# Reshaping a nanobody against Cx9C motif-containing protein 4

A tyrosine on a loop between helices is the landmark of this site on the target, mitochondrial Cx9C motif-containing protein 4 from Torulaspora. All structures and outcomes here are computed rather than measured, so real binding may differ.

Target: MSDPCKPEACAIQNCLISSDYKESKCQDLVDQLYRCCDKFYKEDGKENKSPCCPKPDLLALKMKQRGL

Starting nanobody, numbered sequentially rather than by an antibody scheme: EVQLVESGGGQVETGGSLRLSCQASGSDDTIWMEAWFRQRPGKEREFVATIRLADGSITYGSSVKGRFTISRDNAKSTVYLQMNSLKPEDTAVYYCYALSQGLFSWGQGTQVTVSS

Predicted structure:
């Protein structure tokens, strides 16, 4: 999968495995994914899609909810 | 967002078998990983098995390795847990878990009771 945010997606999965699925320990990595996805849509256009990123409207909602 | 519904729980004798199902539904983002957890009476929730969808890699908890098998039917968006050689210690609420695009989803759980 050729996706600029794949490293961030992989980091979340690895964090869950290493932390015995303690989601609270992985929240900074979720923030990093969403920042990467935001940059992706702003630079490559809103019409682009990535399996690593929520759709633009959902991404905006989640970033607002998280104070990003 | 992903919604998860478990089924297949119930009561079974020591040495018996059950198959749990977890169907994913709702707005369908790409699921990265699915897993089974369980919570035994008076214990913390513990890891049972996981499958990564990108490469199909599977990991089991040590207490179930060799007895439980995780699998997935991609066409049905359903993950299964085949539980063989069941013991009273396997009595627990079993939870389905999914990770999709930074979102963590849990099912409501299904009770498995293994009688001696």
């Amino acid at each position: 999968m050729s996706d600029p945010c794949k490293p961030e997606a992989c980091a979340i999965q690895n964090c869950l495995i290493s932390s015995d699925y303690k989601e609270s320990k992985c929240q900074d990595l979720v923030d990093q994914l969403y920042r990467c996805c935001d940059k992706f849509y702003k630079e490559d256009g809103k019409e682009n899609k990535s399996p690593c990123c929520p759709k633009p409207d959902l991404l905006a909602l989640k970033m607002k909810q998280r104070g990003l | 967002e992903v919604q998860l519904v478990e089924s297949g729980g119930g009561q079974v004798e020591t040495g018996g078998s059950l198959r749990l199902s977890c169907q994913a539904s709702g707005s369908d983002d790409t699921i990265w990983m699915e897993a089974w957890f369980r919570q035994r009476p008076g214990k913390e929730r513990e890891f049972v098995a996981t499958i990564r969808l990108a490469d199909g890699s599977i990991t089991y908890g040590s207490s179930v390795k060799g007895r439980f098998t995780i699998s997935r039917d991609n066409a049905k968006s359903t993950v299964y847990l085949q539980m063989n050689s069941l013991k009273p210690e396997d009595t627990a609420v079993y939870y389905c878990y999914a990770l999709s695009q930074g979102l963590f989803s849990w099912g409501q759980g299904t009770q498995v009771t293994v009688s001696s």

That tyrosine, Y21, starts among binder residues M33, F37, F47 and Y97. The binder's CDR3 loop lays L99 and F104 against the target's helical L16, while W32 in CDR1 and Q101 in CDR3 reach the target's P51–P54 loop.

## M33L/Q101N

Problem: Is M33L/Q101N going to bind the target worse than the starting design?

Solution: No, it is predicted to bind better. The shorter N101 keeps its hydrogen bonds to the target's P51 and C53 backbone and adds contact with C52, though it loses a bond to Y34. In CDR1, binder L33 eases away from target Y21. Either mutation could be responsible, and both carry forward.

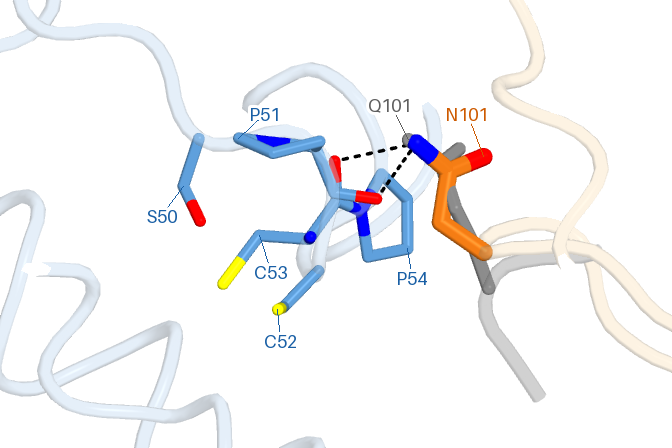
Q101N beside target P51–P54, with the old side chain gray, the new one orange and target residues blue. In every panel, a dashed line is a polar contact in that particular model; the text goes by what most predictions agree on, which may be fewer bonds.

## T30I/L103F

Problem: Is T30I/L103F affinity-enhancing, affinity-reducing or affinity-neutral?

Solution: Affinity-reducing, by prediction, so it is dropped. I30 in CDR1 still meets target P51, but F103 in CDR3 trades target V30 and Y34 for L58. Binder N101 also loses its bond to P51, suggesting that the added bulk disturbs the fit.

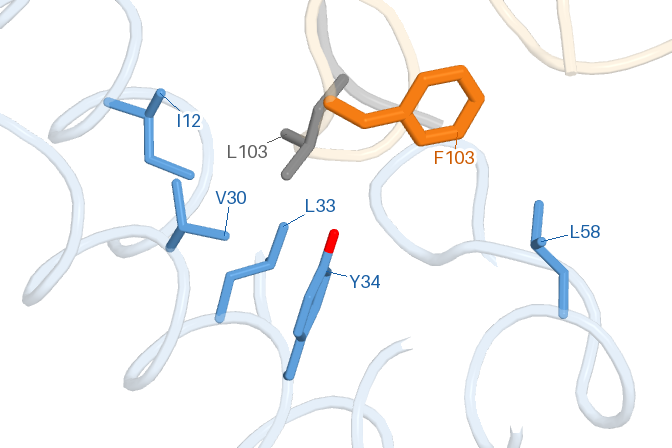
L103F with target V30, Y34 and L58.

## Y97R/L99I

Problem: Plainly, does Y97R/L99I help or harm binding?

Solution: It harms predicted binding badly and is discarded. R97 swaps contact with target Y21 for a salt bridge to E23, I99 loses target Q13 and L16, and the binder shifts. A new charge pair apparently cannot replace that packing.

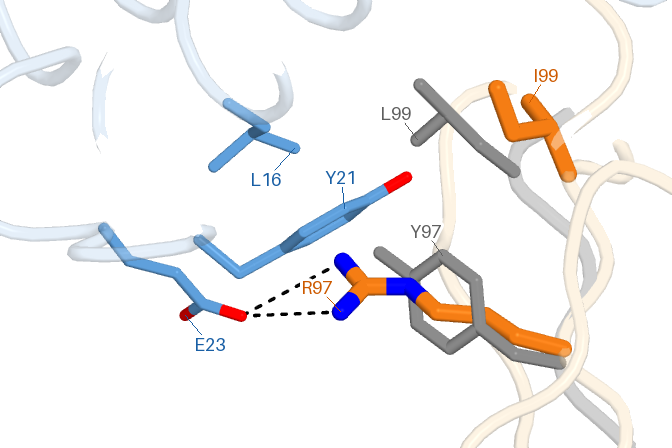
Y97R/L99I near target L16, Y21 and E23, with the old binder laid onto the new pose.

## R52N/Y97N

Problem: R52N/Y97N would impair recognition of the target. True?

Solution: True, predicted recognition suffers greatly, and neither mutation stays. Previously, R52 in CDR2 grazed target Q13 and Y97 rested against target Y21. The variant cannot be placed reliably, so no new contacts explain the loss.

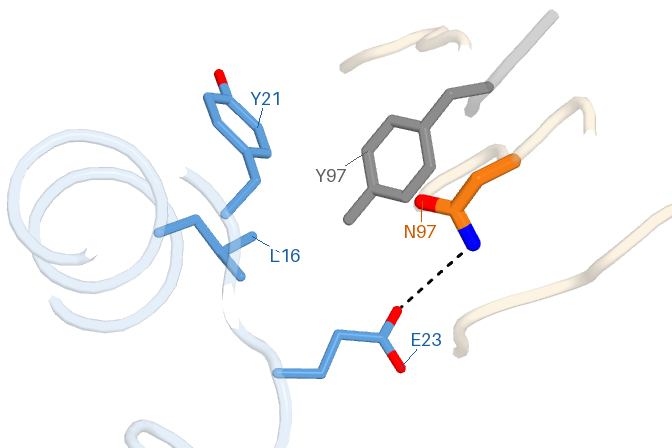
Y97N with target L16, Y21 and E23.

## T30I/R52I/F104L

Problem: My budget covers only variants that improve binding. Does T30I/R52I/F104L qualify?

Solution: It doesn't; predicted binding goes down. I30 keeps target P51 and I52 finds target I17, but L104 loses the phenylalanine's contacts with target L16 and V30. Leucine may be too small to span that hydrophobic patch.

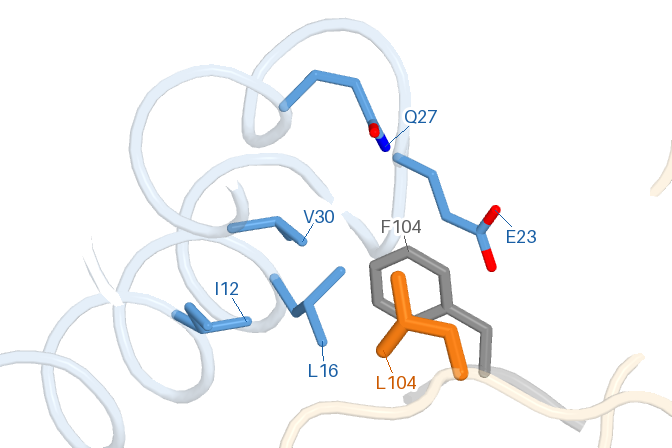
F104L with target L16, E23 and V30.

## D29E/T30F/Y97N

Problem: Will D29E/T30F/Y97N bind worse than the best design so far?

Solution: No, about equally in the prediction, and it is not adopted. E29 has no lasting partner, F30 keeps target P51, and N97 only brushes target Y21. Binder L33 and A35 now meet that tyrosine, perhaps compensating. This tolerance casts suspicion on R52N in the earlier pairing.

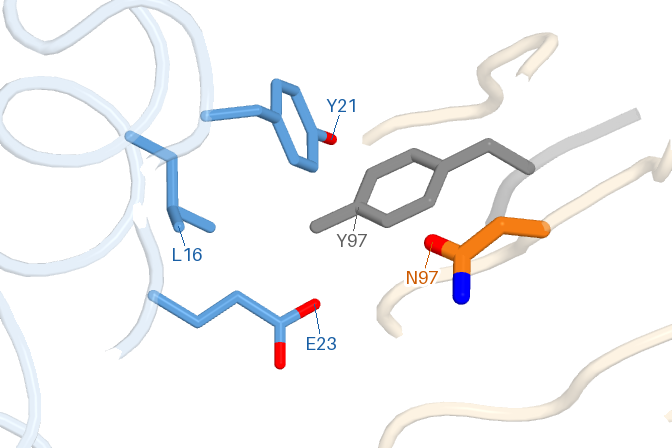
Y97N beside target L16, Y21 and E23.

## L99N/L103A/F104I

Problem: Does L99N/L103A/F104I count as affinity-enhancing, affinity-reducing or affinity-neutral?

Solution: Strongly affinity-reducing, as modelled, so it is dropped. The original side chains covered target Q13, L16, E23, V30 and Y34. No dependable complex emerges, plausibly because smaller or polar replacements strip too much hydrophobic surface from CDR3.

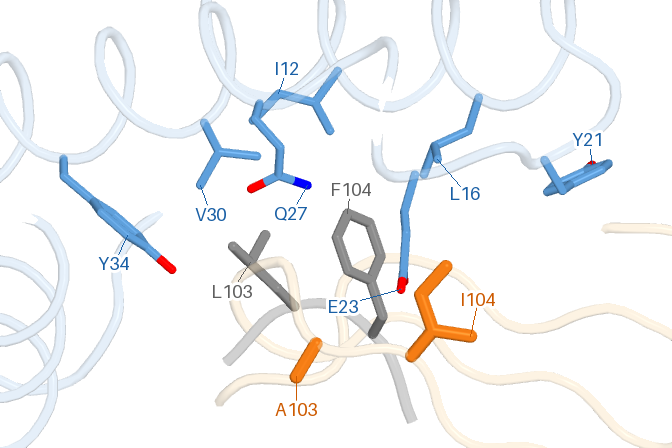
L103A/F104I with target L16, E23, V30 and Y34.

## D28A/T30V/F104D

Problem: Does D28A/T30V/F104D help or harm binding?

Solution: It is expected to harm it severely and is discarded. D28 had a salt bridge to target K55, T30 touched target P51, and F104 covered target L16, E23 and V30. The new arrangement is uncertain, but aspartate would probably sit poorly beside hydrophobic residues and an acid.

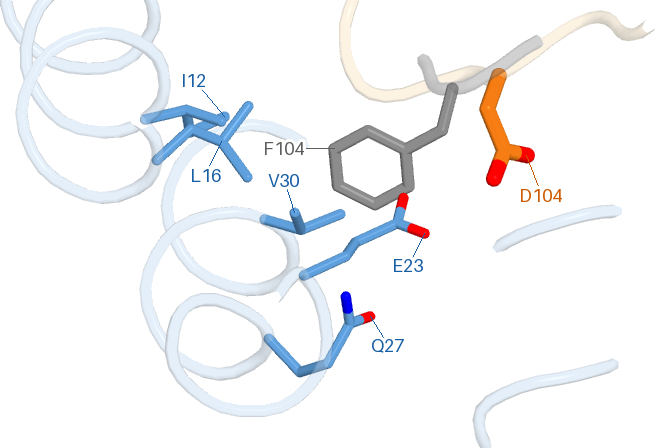
F104D with target L16, E23 and V30.

## W32F/A54E/L103G

Problem: W32F/A54E/L103G would impair recognition. True?

Solution: Not true; predicted recognition improves. F32 keeps target A9, Q13 and C52, while binder T30 takes over the tryptophan's hydrogen bond to the P51 backbone. E54 in CDR2 gains a salt bridge to target K6, which may help offset G103 largely releasing target V30 and Y34. All three mutations join the best design so far.

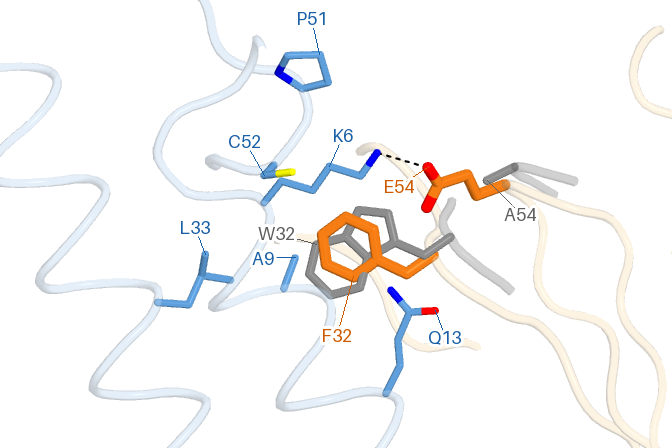
W32F/A54E with target K6, A9, Q13 and C52.

## T30Y/F32Q/N101M

Problem: I can only afford improvements. Does T30Y/F32Q/N101M qualify?

Solution: It doesn't; computed binding falls. Y30 and M101 still touch the target's P51–P54 loop but lose the hydrogen bonds to its backbone. Q32 keeps target Q13 while losing A9 and C52. Simply touching this loop seems insufficient.

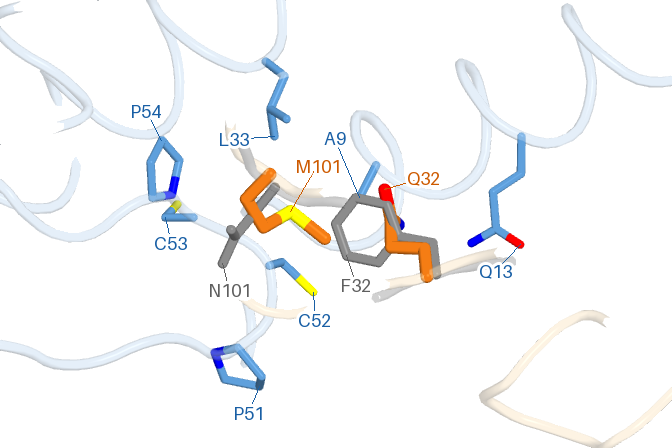
F32Q/N101M with target A9, Q13 and P51–P54.

## D29L/E34M/D55T

Problem: Is D29L/E34M/D55T going to bind worse?

Solution: No, better, according to the prediction. In CDR1, L29 settles against target L58, a hydrophobic partner that aspartate only skimmed, and binder F32 gains target L33. Binder positions 34 and 55 have no stable contact before or after, so any contribution from them is unexplained. All three carry forward.

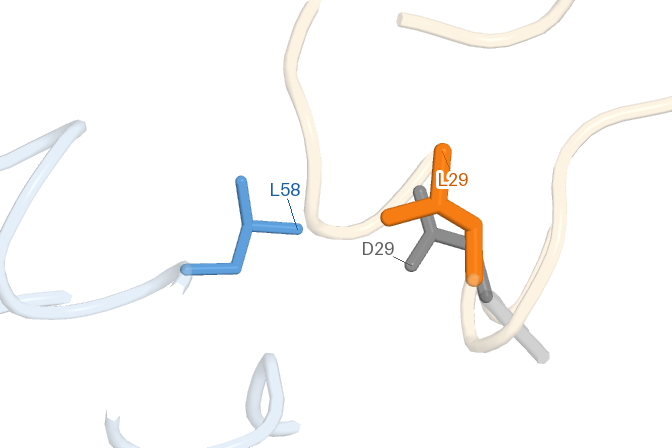
D29L beside target L58.

## F32M/L33R

Problem: Is F32M/L33R affinity-enhancing, affinity-reducing or affinity-neutral?

Solution: Sharply affinity-reducing, by prediction, and not kept. M32 loses target L33 and C52 and scarcely reaches A9 and Q13. Binder R33 adds a hydrogen bond to Q13, but binder R52 loses its own to target N14. A flexible methionine may fill this space less well than a ring.

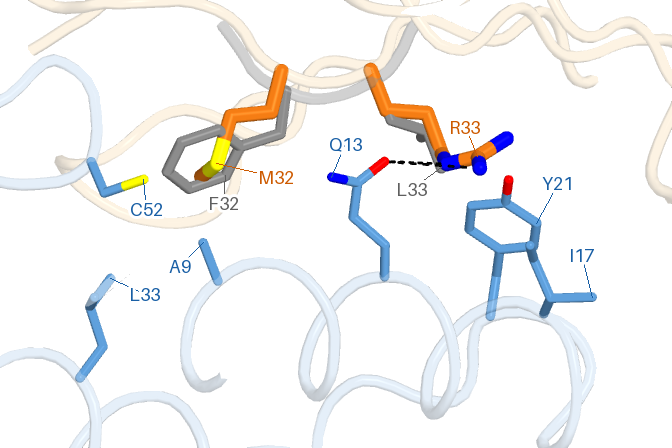
F32M/L33R with target A9, Q13, I17 and C52.

## T30Q/N101L/F104I

Problem: Put simply, does T30Q/N101L/F104I help or harm?

Solution: It greatly harms modelled binding and is dropped. Q30 and L101 give up hydrogen bonds to the target's loop backbone, which leucine's side chain cannot make, and I104 no longer reaches target V30. Both losses may matter.

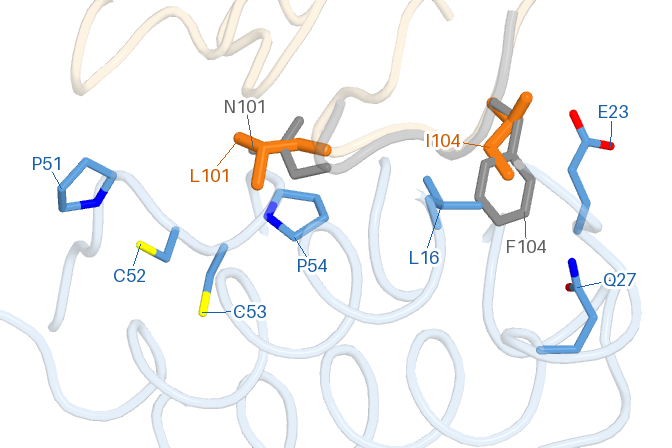
N101L/F104I with target L16, E23 and P51–P54.

## D28N/L29F/G102Y

Problem: D28N/L29F/G102Y would impair recognition. True?

Solution: True, predicted recognition weakens, so it is set aside. N28 keeps target K55. Y102 in CDR3 spreads over target P54, L58 and K62, but binder F29 loses L58 and binder N101 loses P54. The tyrosine may be displacing its neighbours.

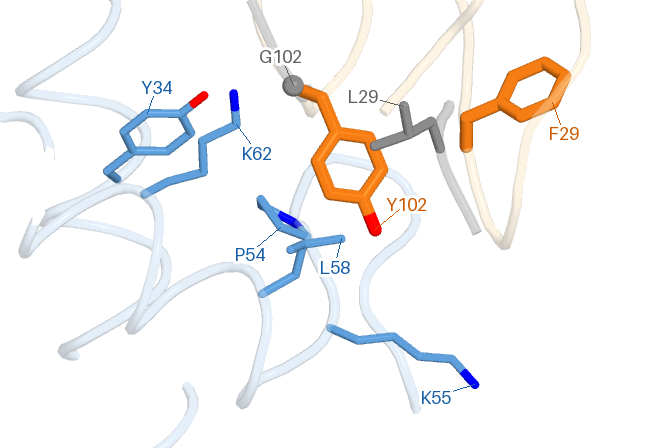
L29F/G102Y with target Y34, P54, L58 and K62.

## L99F/G103S

Problem: With budget only for better binders, does L99F/G103S qualify?

Solution: It doesn't; predicted binding drops steeply. F99 still meets target I12, Q13 and L16, and S103 stays marginal at target Y34, so their contacts don't explain it. Binder F32, Y97 and N101 lose contacts elsewhere, hinting at crowding.

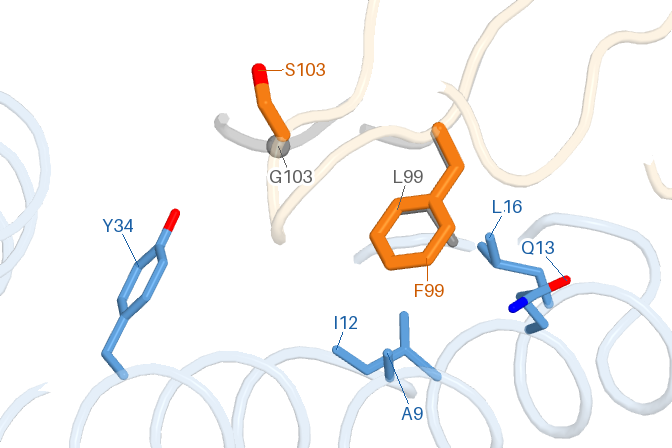
L99F/G103S with target I12, Q13, L16 and Y34.

## T30V/F32K/E54Y

Problem: Will T30V/F32K/E54Y bind worse?

Solution: Yes, far worse in the prediction, and it is discarded. V30 lacks the hydroxyl to bond with target P51, and Y54 forfeits the salt bridge to target K6. K32 makes only glancing contact where phenylalanine covered target A9, L33 and C52, a patch probably ill suited to charge.

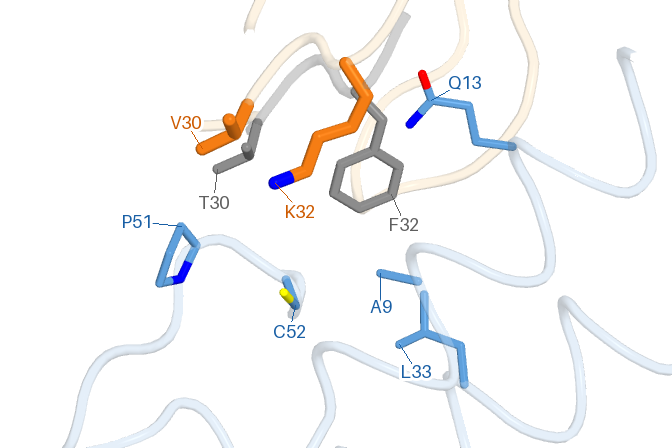
T30V/F32K with target A9, Q13, P51 and C52.

## R52N/Y97H/N101I

Problem: Is R52N/Y97H/N101I affinity-enhancing, affinity-reducing or affinity-neutral?

Solution: Strongly affinity-reducing, as computed, so it is dropped. R52 had hydrogen-bonded to target N14, Y97 to target E23, and N101 to the target's loop backbone. No trustworthy placement remains, perhaps because these separate anchors are disturbed together.

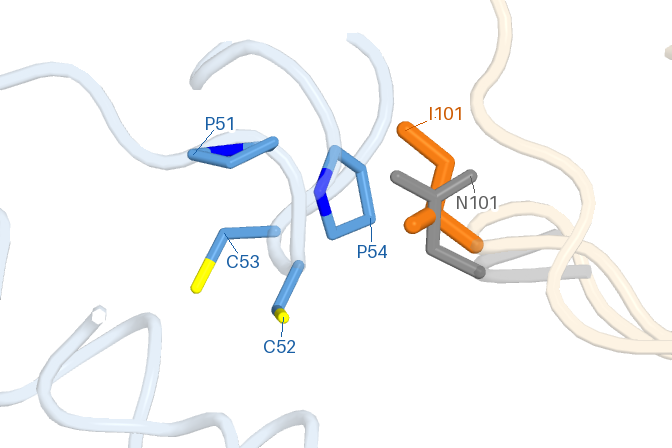
N101I beside target P51–P54.

## What this target wants

The best design overall carries D29L/W32F/M33L/E34M/A54E/D55T/Q101N/L103G and is predicted to bind far better than the start.

Final sequence: EVQLVESGGGQVETGGSLRLSCQASGSDLTIFLMAWFRQRPGKEREFVATIRLETGSITYGSSVKGRFTISRDNAKSTVYLQMNSLKPEDTAVYYCYALSNGGFSWGQGTQVTVSS

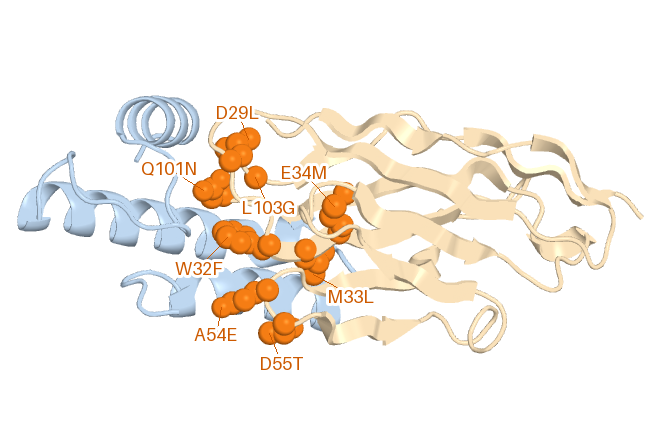
The final complex, with the target pale blue, the binder pale orange and side chains that differ from the start as orange spheres.

Because mutations came in groups, individual preferences are inferences. The predictions favor hydrophobic cover for the target's helices: an aromatic ring at binder position 32 against target A9 and Q13, leucine at 99 against target I12 and L16, phenylalanine at 104 across target L16 and V30, and leucine at 29 beside target L58. Binder F37, F47 and Y97 surround target Y21, although Y97 proves replaceable in one combination.

Around that core, they favor short polar side chains, binder T30 and N101, bonding to the target's loop backbone, with binder R52 at target N14 and an acid at binder position 54 facing target K6. They disfavor charge or loss of the ring at binder positions 32 and 104, nonpolar replacements at 101, reshaping L99, and aromatic bulk at 102 or 103.